Side-chain swaps in an antibody Fv directed at NusB

The target is the transcription antitermination protein NusB from Neisseriaceae.

Target sequence: MKTPRRRAREFAVQALYQAALNQAGAPETAKNIRESQDFAKADDALFTALFFGAANKQSEYMQIIRPLLDRDEKDVNPVERAVLLMACHELSAMPETPYPVIINEAIEVTKTFGGTDSHKFINGILDKLAAQLRPNDPKRS

Starting Fv, with VH and VL each numbered sequentially: VH: QITLKESGPTLVKPTQTLTLTCTVSGFSNGVNMDHWIRQPPGKALEWLGVIDDAGYKNYNAAFMSRLTITKDNSKNQVVLTMNNMDPVDTATYYCARSDFLQNYFGYWGQGTLVTVSS VL: DIQMTQSPSSLSASVGDRVTITCKASQDIDDDVAWYQQKPGKAPKLLIYDADTRATGVPDRFSGSGYGTDFTFTISSLQPEDIATYFCQQTRELPLTFGQGTKLEIK

Folding the sequences together gives this model.
Amino acid sequence: MKTPRRRAREFAVQALYQAALNQAGAPETAKNIRESQDFAKADDALFTALFFGAANKQSEYMQIIRPLLDRDEKDVNPVERAVLLMACHELSAMPETPYPVIINEAIEVTKTFGGTDSHKFINGILDKLAAQLRPNDPKRS
Amino acid sequence: QITLKESGPTLVKPTQTLTLTCTVSGFSNGVNMDHWIRQPPGKALEWLGVIDDAGYKNYNAAFMSRLTITKDNSKNQVVLTMNNMDPVDTATYYCARSDFLQNYFGYWGQGTLVTVSS
Amino acid sequence: DIQMTQSPSSLSASVGDRVTITCKASQDIDDDVAWYQQKPGKAPKLLIYDADTRATGVPDRFSGSGYGTDFTFTISSLQPEDIATYFCQQTRELPLTFGQGTKLEIK
């Protein structure tokens, strides 16, 4: 079975994308996501932490992400942007999750929706983010 | 409640450009992903690409050099354009809809057979 | 790209029989598999998603199971209206890919 935590990350990306597309507030977006039939299989606590954390600090996280981009911010796919915001929040605020897990999970979500090279783009940015935000964590090989 | 219908030419000559239109009626909540999928006679389905209301799109790399998918939200239409058609492109072409990140298709158009021959 | 290899390619069974079709993915895809029924001249119809979850309105005789690379689709008691081609699809990553199908006939 796909884990409840993997499902929570997928729903967090969906919620971030949906909020941006509809210009809706985070509470309304979370309500809509939680009303889906499949949400019962997800880790609600992780979804809540990731979605509200990323949504509430979007501007702060984009200031951290923007210098690391290899393209103009306006050329970042909205789904890629949602993944970067979620992962940036998890790296910044949730030290209980090792950064290699955060990066791997972000890559796996990206494969579900991404273009041919989206997961490579995400991986490159997140490697740089992890070095910056997690300098004292054990390095991955 | 939601219906999709493909329209366009059923006969195309080699080297010509195919344009198919998928008209969607009805509505659903959330983010909808609209896909083009084809089935050559007697063969497996082939996924061509996807587009949503915000212009997110992705193409199968095998077709990417000659494929364009666009969406007109005011007309509820999703348009497939495929350049340089060849007899091997003869297939039934379907539009289908999925929810965001689900990648399986609860809603399909009836399909339209496109024959590519001189 | 993820290949989906389906077997058997064709199958003949009697009304009331238990029918089993298998699908193998070329890599681990967790439970990200859907199963479809396609009758001649018709669009595919979704039966199962997430390997084991029936779509709304699908009769209980249709079921699925599996995780990782090996997946099974079962009709517990074959009915005359079940004559169709059945195929799997991986839903894990783009490009989405489909099995070649199993043509089911009633003998």

All structures and changes in binding described here are computed predictions, and none has been confirmed by measurement.

Trial 1 makes the swap VH Val31Lys in CDR-H1, where the valine rests against target Tyr17, Gln18 and Leu21. When the swap is modeled, the complex is greatly destabilized. The variant cannot be placed on the target with any confidence, so there are no new contacts to examine. A reasonable inference is that this partly hydrophobic patch cannot accommodate a long, charged side chain. The starting design remains the baseline, the best design so far and the one on which the next swap is made.

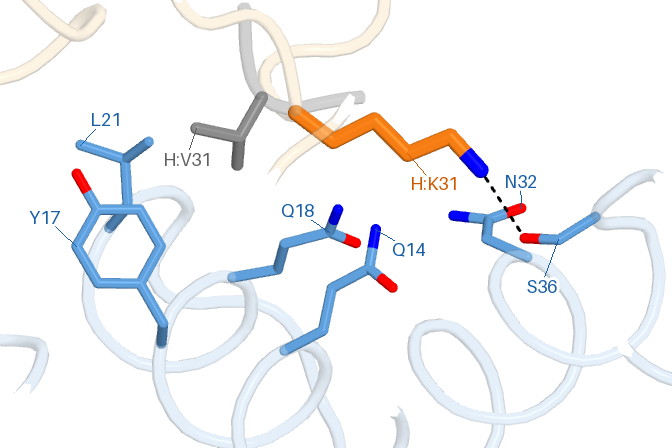
VH Val31Lys beside target Tyr17, Gln18 and Leu21, with the old side chain in gray, the new one in orange and target residues in blue. The close-ups each come from a single predicted structure, whose polar contacts are dashed; the text goes by what most predictions agree on, which may be fewer bonds.

Trial 2 tests VH Phe100Ser in CDR-H3. The phenylalanine ring lies against target Val13, Gln14, Tyr17 and Val79. For this swap, predicted binding is higher. The serine touches target Gln18 and forms a hydrogen bond with it, and the surrounding contacts shift. VH Met33 now meets target Tyr17, VH Tyr56 meets target Pro78, and VH Leu101 trades target Thr112 for Gln14, while VH Tyr56 and VH Asn58 lose their hydrogen bonds to the target backbone. A small polar residue probably lets the loop settle in a way that the bulky ring does not. The swap enters the baseline.

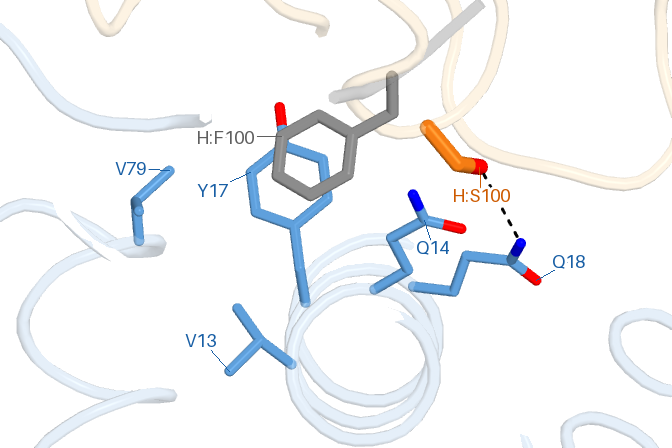
VH Phe100Ser with target Val13, Gln14, Tyr17, Gln18 and Val79.

Trial 3 introduces VL Leu94Lys in CDR-L3. In the baseline, the leucine only grazes target Lys111 and Gly114. With the swap in place, the Fv is predicted to bind better. The lysine itself makes only glancing contact with the target stretch from Lys111 to Gly114. Elsewhere, VH Asn58 reaches target Gly115 and VL Thr53 reaches target Gln37, while VH Met33 leaves target Tyr17 and VL Thr56 loses a hydrogen bond to target Gln37. These contacts do not clearly explain the gain, although lysine may suit a loosely packed site better than leucine does. This swap is carried forward too.

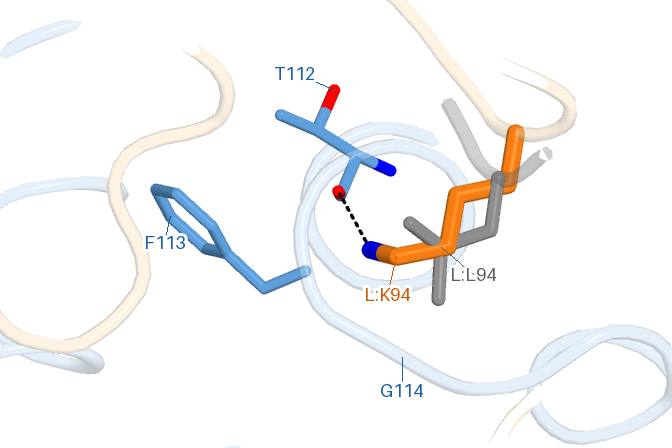
VL Leu94Lys with target Thr112, Phe113 and Gly114.

Trial 4 evaluates VH Asn103Leu in CDR-H3, where the asparagine forms a hydrogen bond with the backbone of target Thr112. This variant is predicted to bind more weakly than the baseline. Leucine still touches target Thr112, but the hydrogen bond is gone, as is the contact between VH Asn58 and target Gly115. The two side chains are similar in size, which suggests that the polar amide is what matters here. The asparagine stays.

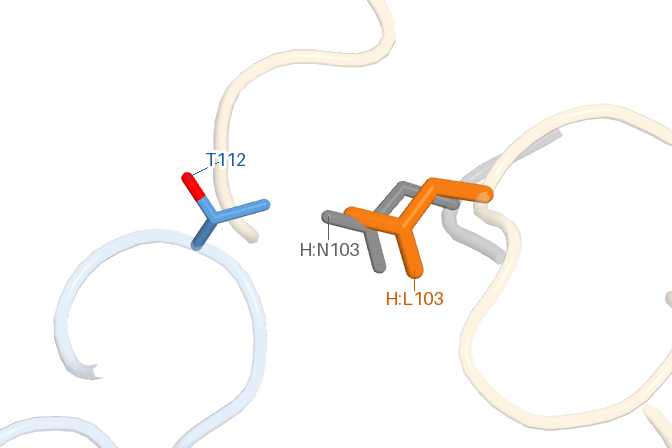
VH Asn103Leu with target Thr112.

Trial 5 tries VH Ser100Pro, replacing the serine that touches and hydrogen-bonds to target Gln18. With this swap, the computed affinity falls. Proline sits against target Tyr17 and Gln18 but has no hydroxyl to offer, and its ring restricts the backbone. Either the lost polarity or a stiffer CDR-H3 could account for the result, so being smaller than phenylalanine is apparently not enough. The baseline keeps serine.

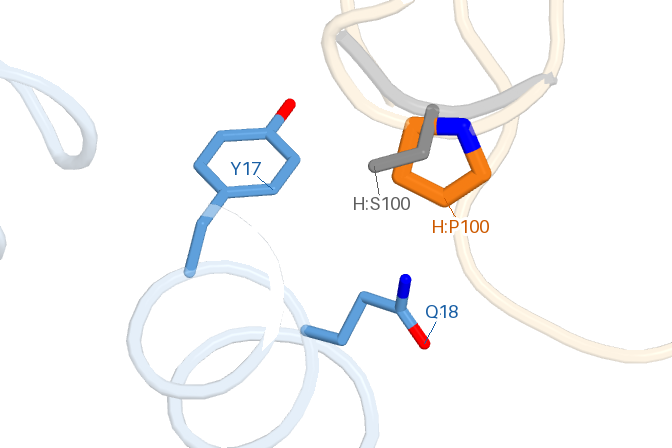
VH Ser100Pro with target Tyr17 and Gln18.

Trial 6 makes the swap VL Arg92Lys in CDR-L3. The arginine forms a salt bridge with target Glu108 and a hydrogen bond from its own backbone to target Thr112, but it also lies near the positive charges of target Lys2 and Arg6. When the swap is modeled, the stability of the complex is essentially unaffected. Lysine preserves both bonds and is no longer close to target Lys2, though it remains near Arg6. Either basic residue seems able to pair with the glutamate, and the baseline is unchanged.

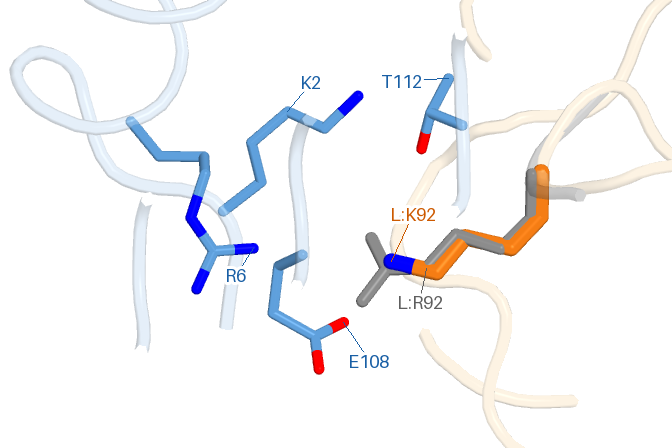
VL Arg92Lys with target Lys2, Arg6, Glu108 and Thr112.

Trial 7 tests VH Gly30Ala in CDR-H1, where the glycine just brushes target Asn22. For this swap, predicted binding holds about steady. Alanine makes the same faint contact, and at a distance target Gln37 exchanges its contact with VL Thr53 for a hydrogen bond to VL Thr56. The added methyl group appears neither to fill a pocket nor to clash, and it is not retained.

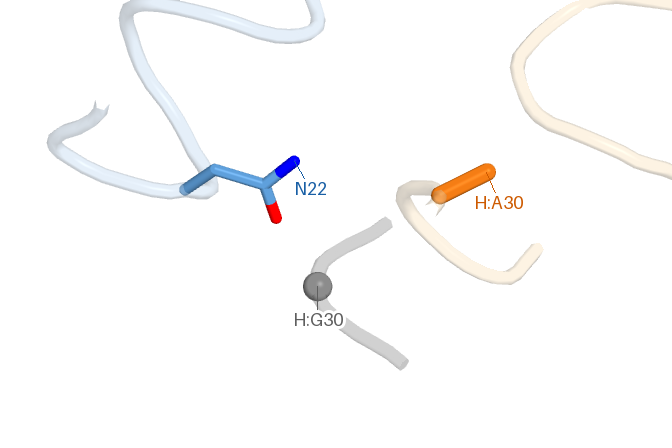
VH Gly30Ala near target Asn22, with the old binder laid onto the new pose.

Trial 8 introduces VL Asp52Glu in CDR-L2. The aspartate forms a salt bridge with target Lys41. With glutamate in place, the Fv is expected to bind about as well as before. The longer side chain keeps the charge but loses the bridge and scarcely meets the lysine. That ion pair probably contributes little, as is common where water competes for both partners. The aspartate stays.

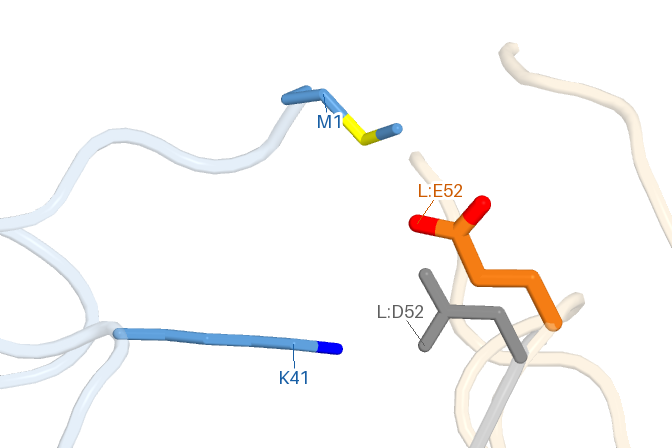
VL Asp52Glu with target Met1 and Lys41.

Trial 9 evaluates VH Val31Gly, removing the side chain that lies against target Tyr17, Gln18 and Leu21. This variant is predicted to bind about as strongly as the baseline. Glycine only skims target Tyr17, Leu21 and Asn22, but the backbone of VH Gly30 gains a hydrogen bond to target Asn22, and VH Ala54 meets target Pro78. These gains may offset the lost packing. Taken with the lysine trial, the result suggests that this site tolerates a missing side chain far better than a long, charged one. Valine is retained.

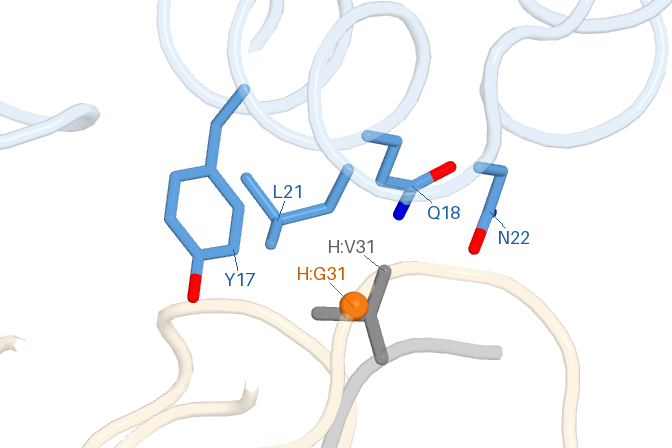
VH Val31Gly with target Tyr17, Gln18, Leu21 and Asn22.

Trial 10 tries VL Asp50Gln in CDR-L2, where the aspartate sits near another negative charge, target Asp38. With this swap, the computed affinity stays roughly where it was. Glutamine removes the like-charge pairing, touches target Asp38 and forms a hydrogen bond with it. The local chemistry looks more favorable, so the contacts do not explain the lack of a gain. The swap is not carried forward.

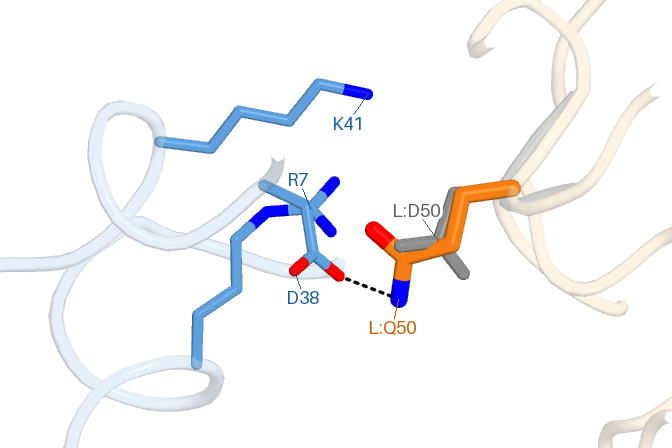
VL Asp50Gln with target Arg7, Asp38 and Lys41.

Trial 11 makes the swap VH Tyr56Arg in CDR-H2. The tyrosine leans on target Asn77 and Pro78. When the swap is modeled, the complex is destabilized. Arginine keeps only the contact with target Pro78. Salt bridges appear from VL Asp30 to target Arg6 and from VL Asp50 to target Arg7, but they evidently do not compensate. One possible cause is that the new positive charge finds no acidic partner in a region that also holds target Lys74. The tyrosine stays.

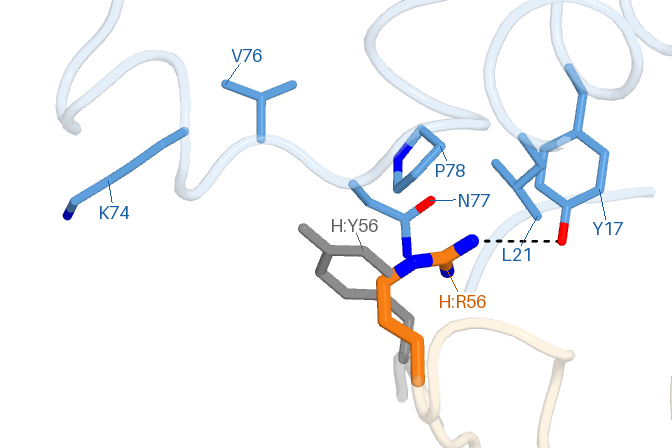
VH Tyr56Arg with target Lys74, Val76, Asn77 and Pro78.

Trial 12 tests VL Asp52Thr, replacing the aspartate that pairs with target Lys41. For this swap, predicted binding is about level with the baseline. Threonine hardly reaches the lysine, while on the other chain VH Asp52 gains a contact with target Leu21. Two different swaps have now broken this salt bridge at no clear cost, which strengthens the inference that it is dispensable. The baseline is unchanged.

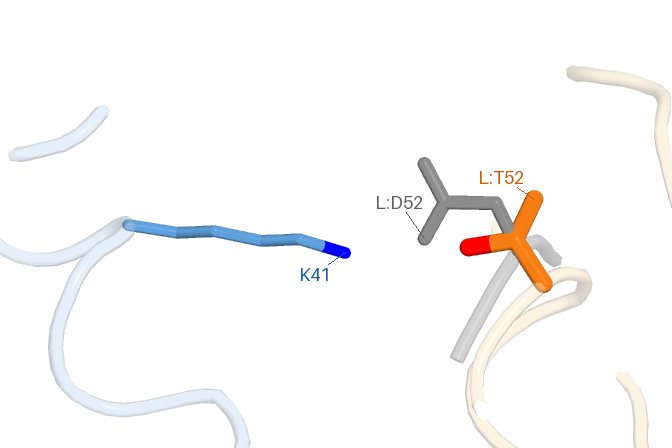
VL Asp52Thr with target Lys41.

Trial 13 introduces VH Tyr56Ser, taking away the ring that rests on target Asn77 and Pro78. With serine in place, the Fv is predicted to bind much as the baseline does. The short side chain makes only slight contact with either residue. The ring's packing therefore seems to add little, and the setback with arginine more likely reflects what arginine brings than what tyrosine supplies. Serine is not adopted.

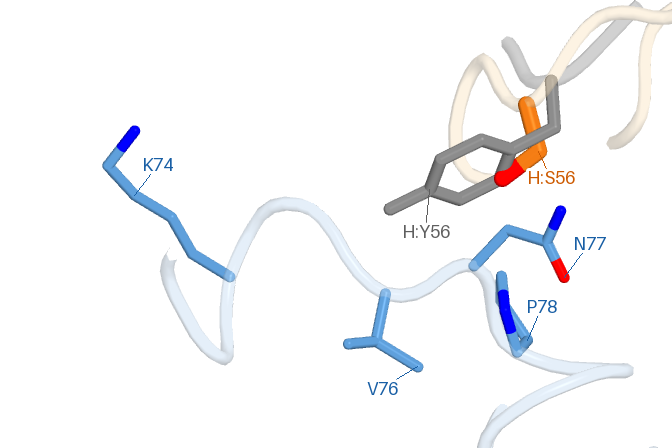
VH Tyr56Ser with target Lys74, Val76, Asn77 and Pro78.

Trial 14 evaluates VH Tyr56Gln, again starting from the tyrosine against target Asn77 and Pro78. In the prediction, this variant binds about as strongly as the baseline. Glutamine is long enough to keep both contacts. Uncharged side chains of quite different shapes thus perform alike here, which points to the charge or reach of arginine as its likely liability. The baseline keeps tyrosine.

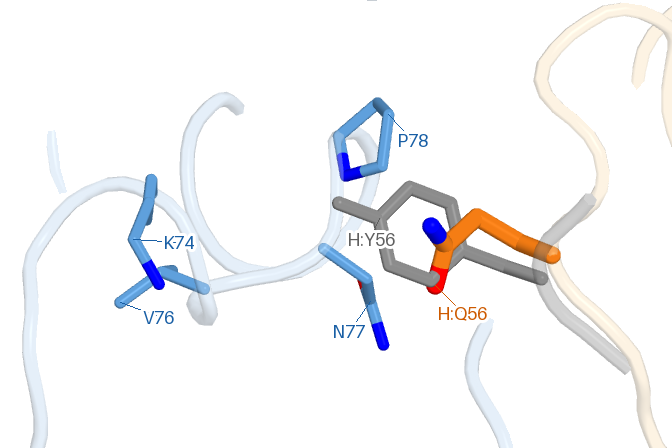
VH Tyr56Gln with target Lys74, Val76, Asn77 and Pro78.

Trial 15 tries VH Ser100Phe, restoring the original residue in a design that now carries VL Lys94. The serine being replaced touches and hydrogen-bonds to target Gln18. With this swap, the computed affinity falls. The ring contacts target Gln18 without a hydrogen bond and does not recover its former packing against target Val13, Gln14, Tyr17 and Val79. The forward and reverse swaps agree, supporting the idea that this part of the loop prefers a small polar residue. Serine stays.

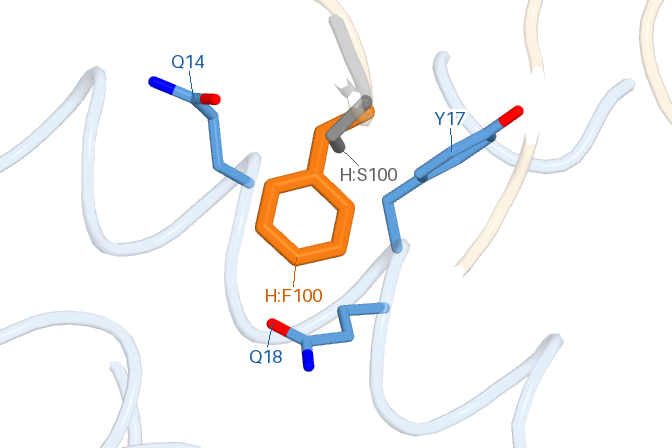
VH Ser100Phe with target Gln14, Tyr17 and Gln18.

Trial 16 makes the swap VH Gln102Arg in CDR-H3, where the glutamine only grazes target Gln14. When the swap is modeled, the complex is stabilized. Arginine forms a salt bridge with target Glu10 and lies against target Phe11 and Phe113. The backbone of VH Leu101 gains a hydrogen bond to target Gln14, and VL Asp30 and VL Asp50 pair with target Arg6 and Arg7, respectively. In exchange, VH Val31 leaves target Leu21 and VH Ser100 loses its hydrogen bond to target Gln18. The same VL salt bridges appeared with the unfavorable VH Tyr56Arg, so the gain more likely comes from the arginine's own setting, with an acid for its charge and aromatic rings for its long side chain. The swap enters the baseline.

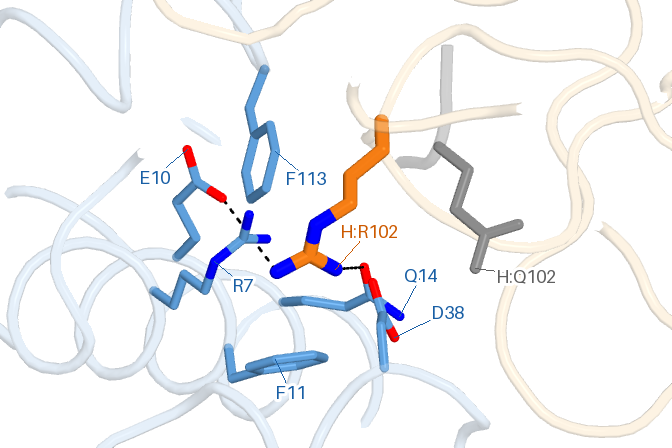
VH Gln102Arg with target Glu10, Phe11, Gln14 and Phe113.

The best design overall is VH Phe100Ser + VH Gln102Arg + VL Leu94Lys. It is predicted to bind far better than the starting Fv, and its interface is modeled with confidence.

Final sequence: VH: QITLKESGPTLVKPTQTLTLTCTVSGFSNGVNMDHWIRQPPGKALEWLGVIDDAGYKNYNAAFMSRLTITKDNSKNQVVLTMNNMDPVDTATYYCARSDSLRNYFGYWGQGTLVTVSS VL: DIQMTQSPSSLSASVGDRVTITCKASQDIDDDVAWYQQKPGKAPKLLIYDADTRATGVPDRFSGSGYGTDFTFTISSLQPEDIATYFCQQTREKPLTFGQGTKLEIK

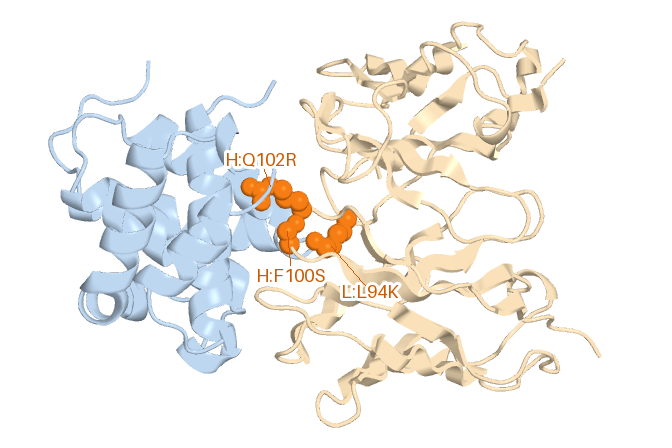
The whole final complex, with the target in pale blue, the binder in pale orange and the side chains that differ from the start as orange spheres.

The predictions favor a binder whose CDR-H3 engages both the target helix bearing Glu10, Gln14 and Tyr17 and the segment around target Thr112 and Phe113. That means a small, unconstrained polar residue at VH 100, arginine at VH 102 to reach the glutamate and its aromatic neighbors, and a side chain at VH 103 that can hydrogen-bond to the target backbone. VH Leu101, never varied, supplies hydrophobic packing against target Tyr17, Val79 and Phe113. In CDR-L3, either arginine or lysine serves at VL 92 opposite target Glu108. Lysine is preferred to leucine at VL 94, where in the final model it hydrogen-bonds to the backbone of target Thr112 and Gly114. VL Asp30, Asp31 and Asp32 complement target Arg6, Arg7 and Lys2, although no swap tests their importance.

VH 30, VL 50 and VL 52 tolerate the swaps tried without a predicted gain, as do VH 31 with glycine and VH 56 with serine or glutamine. The predictions disfavor phenylalanine or proline at VH 100, leucine at VH 103, arginine at VH 56 and, most strongly, lysine at VH 31, where the target presents Tyr17 and Leu21 and a small, uncharged residue suits it better.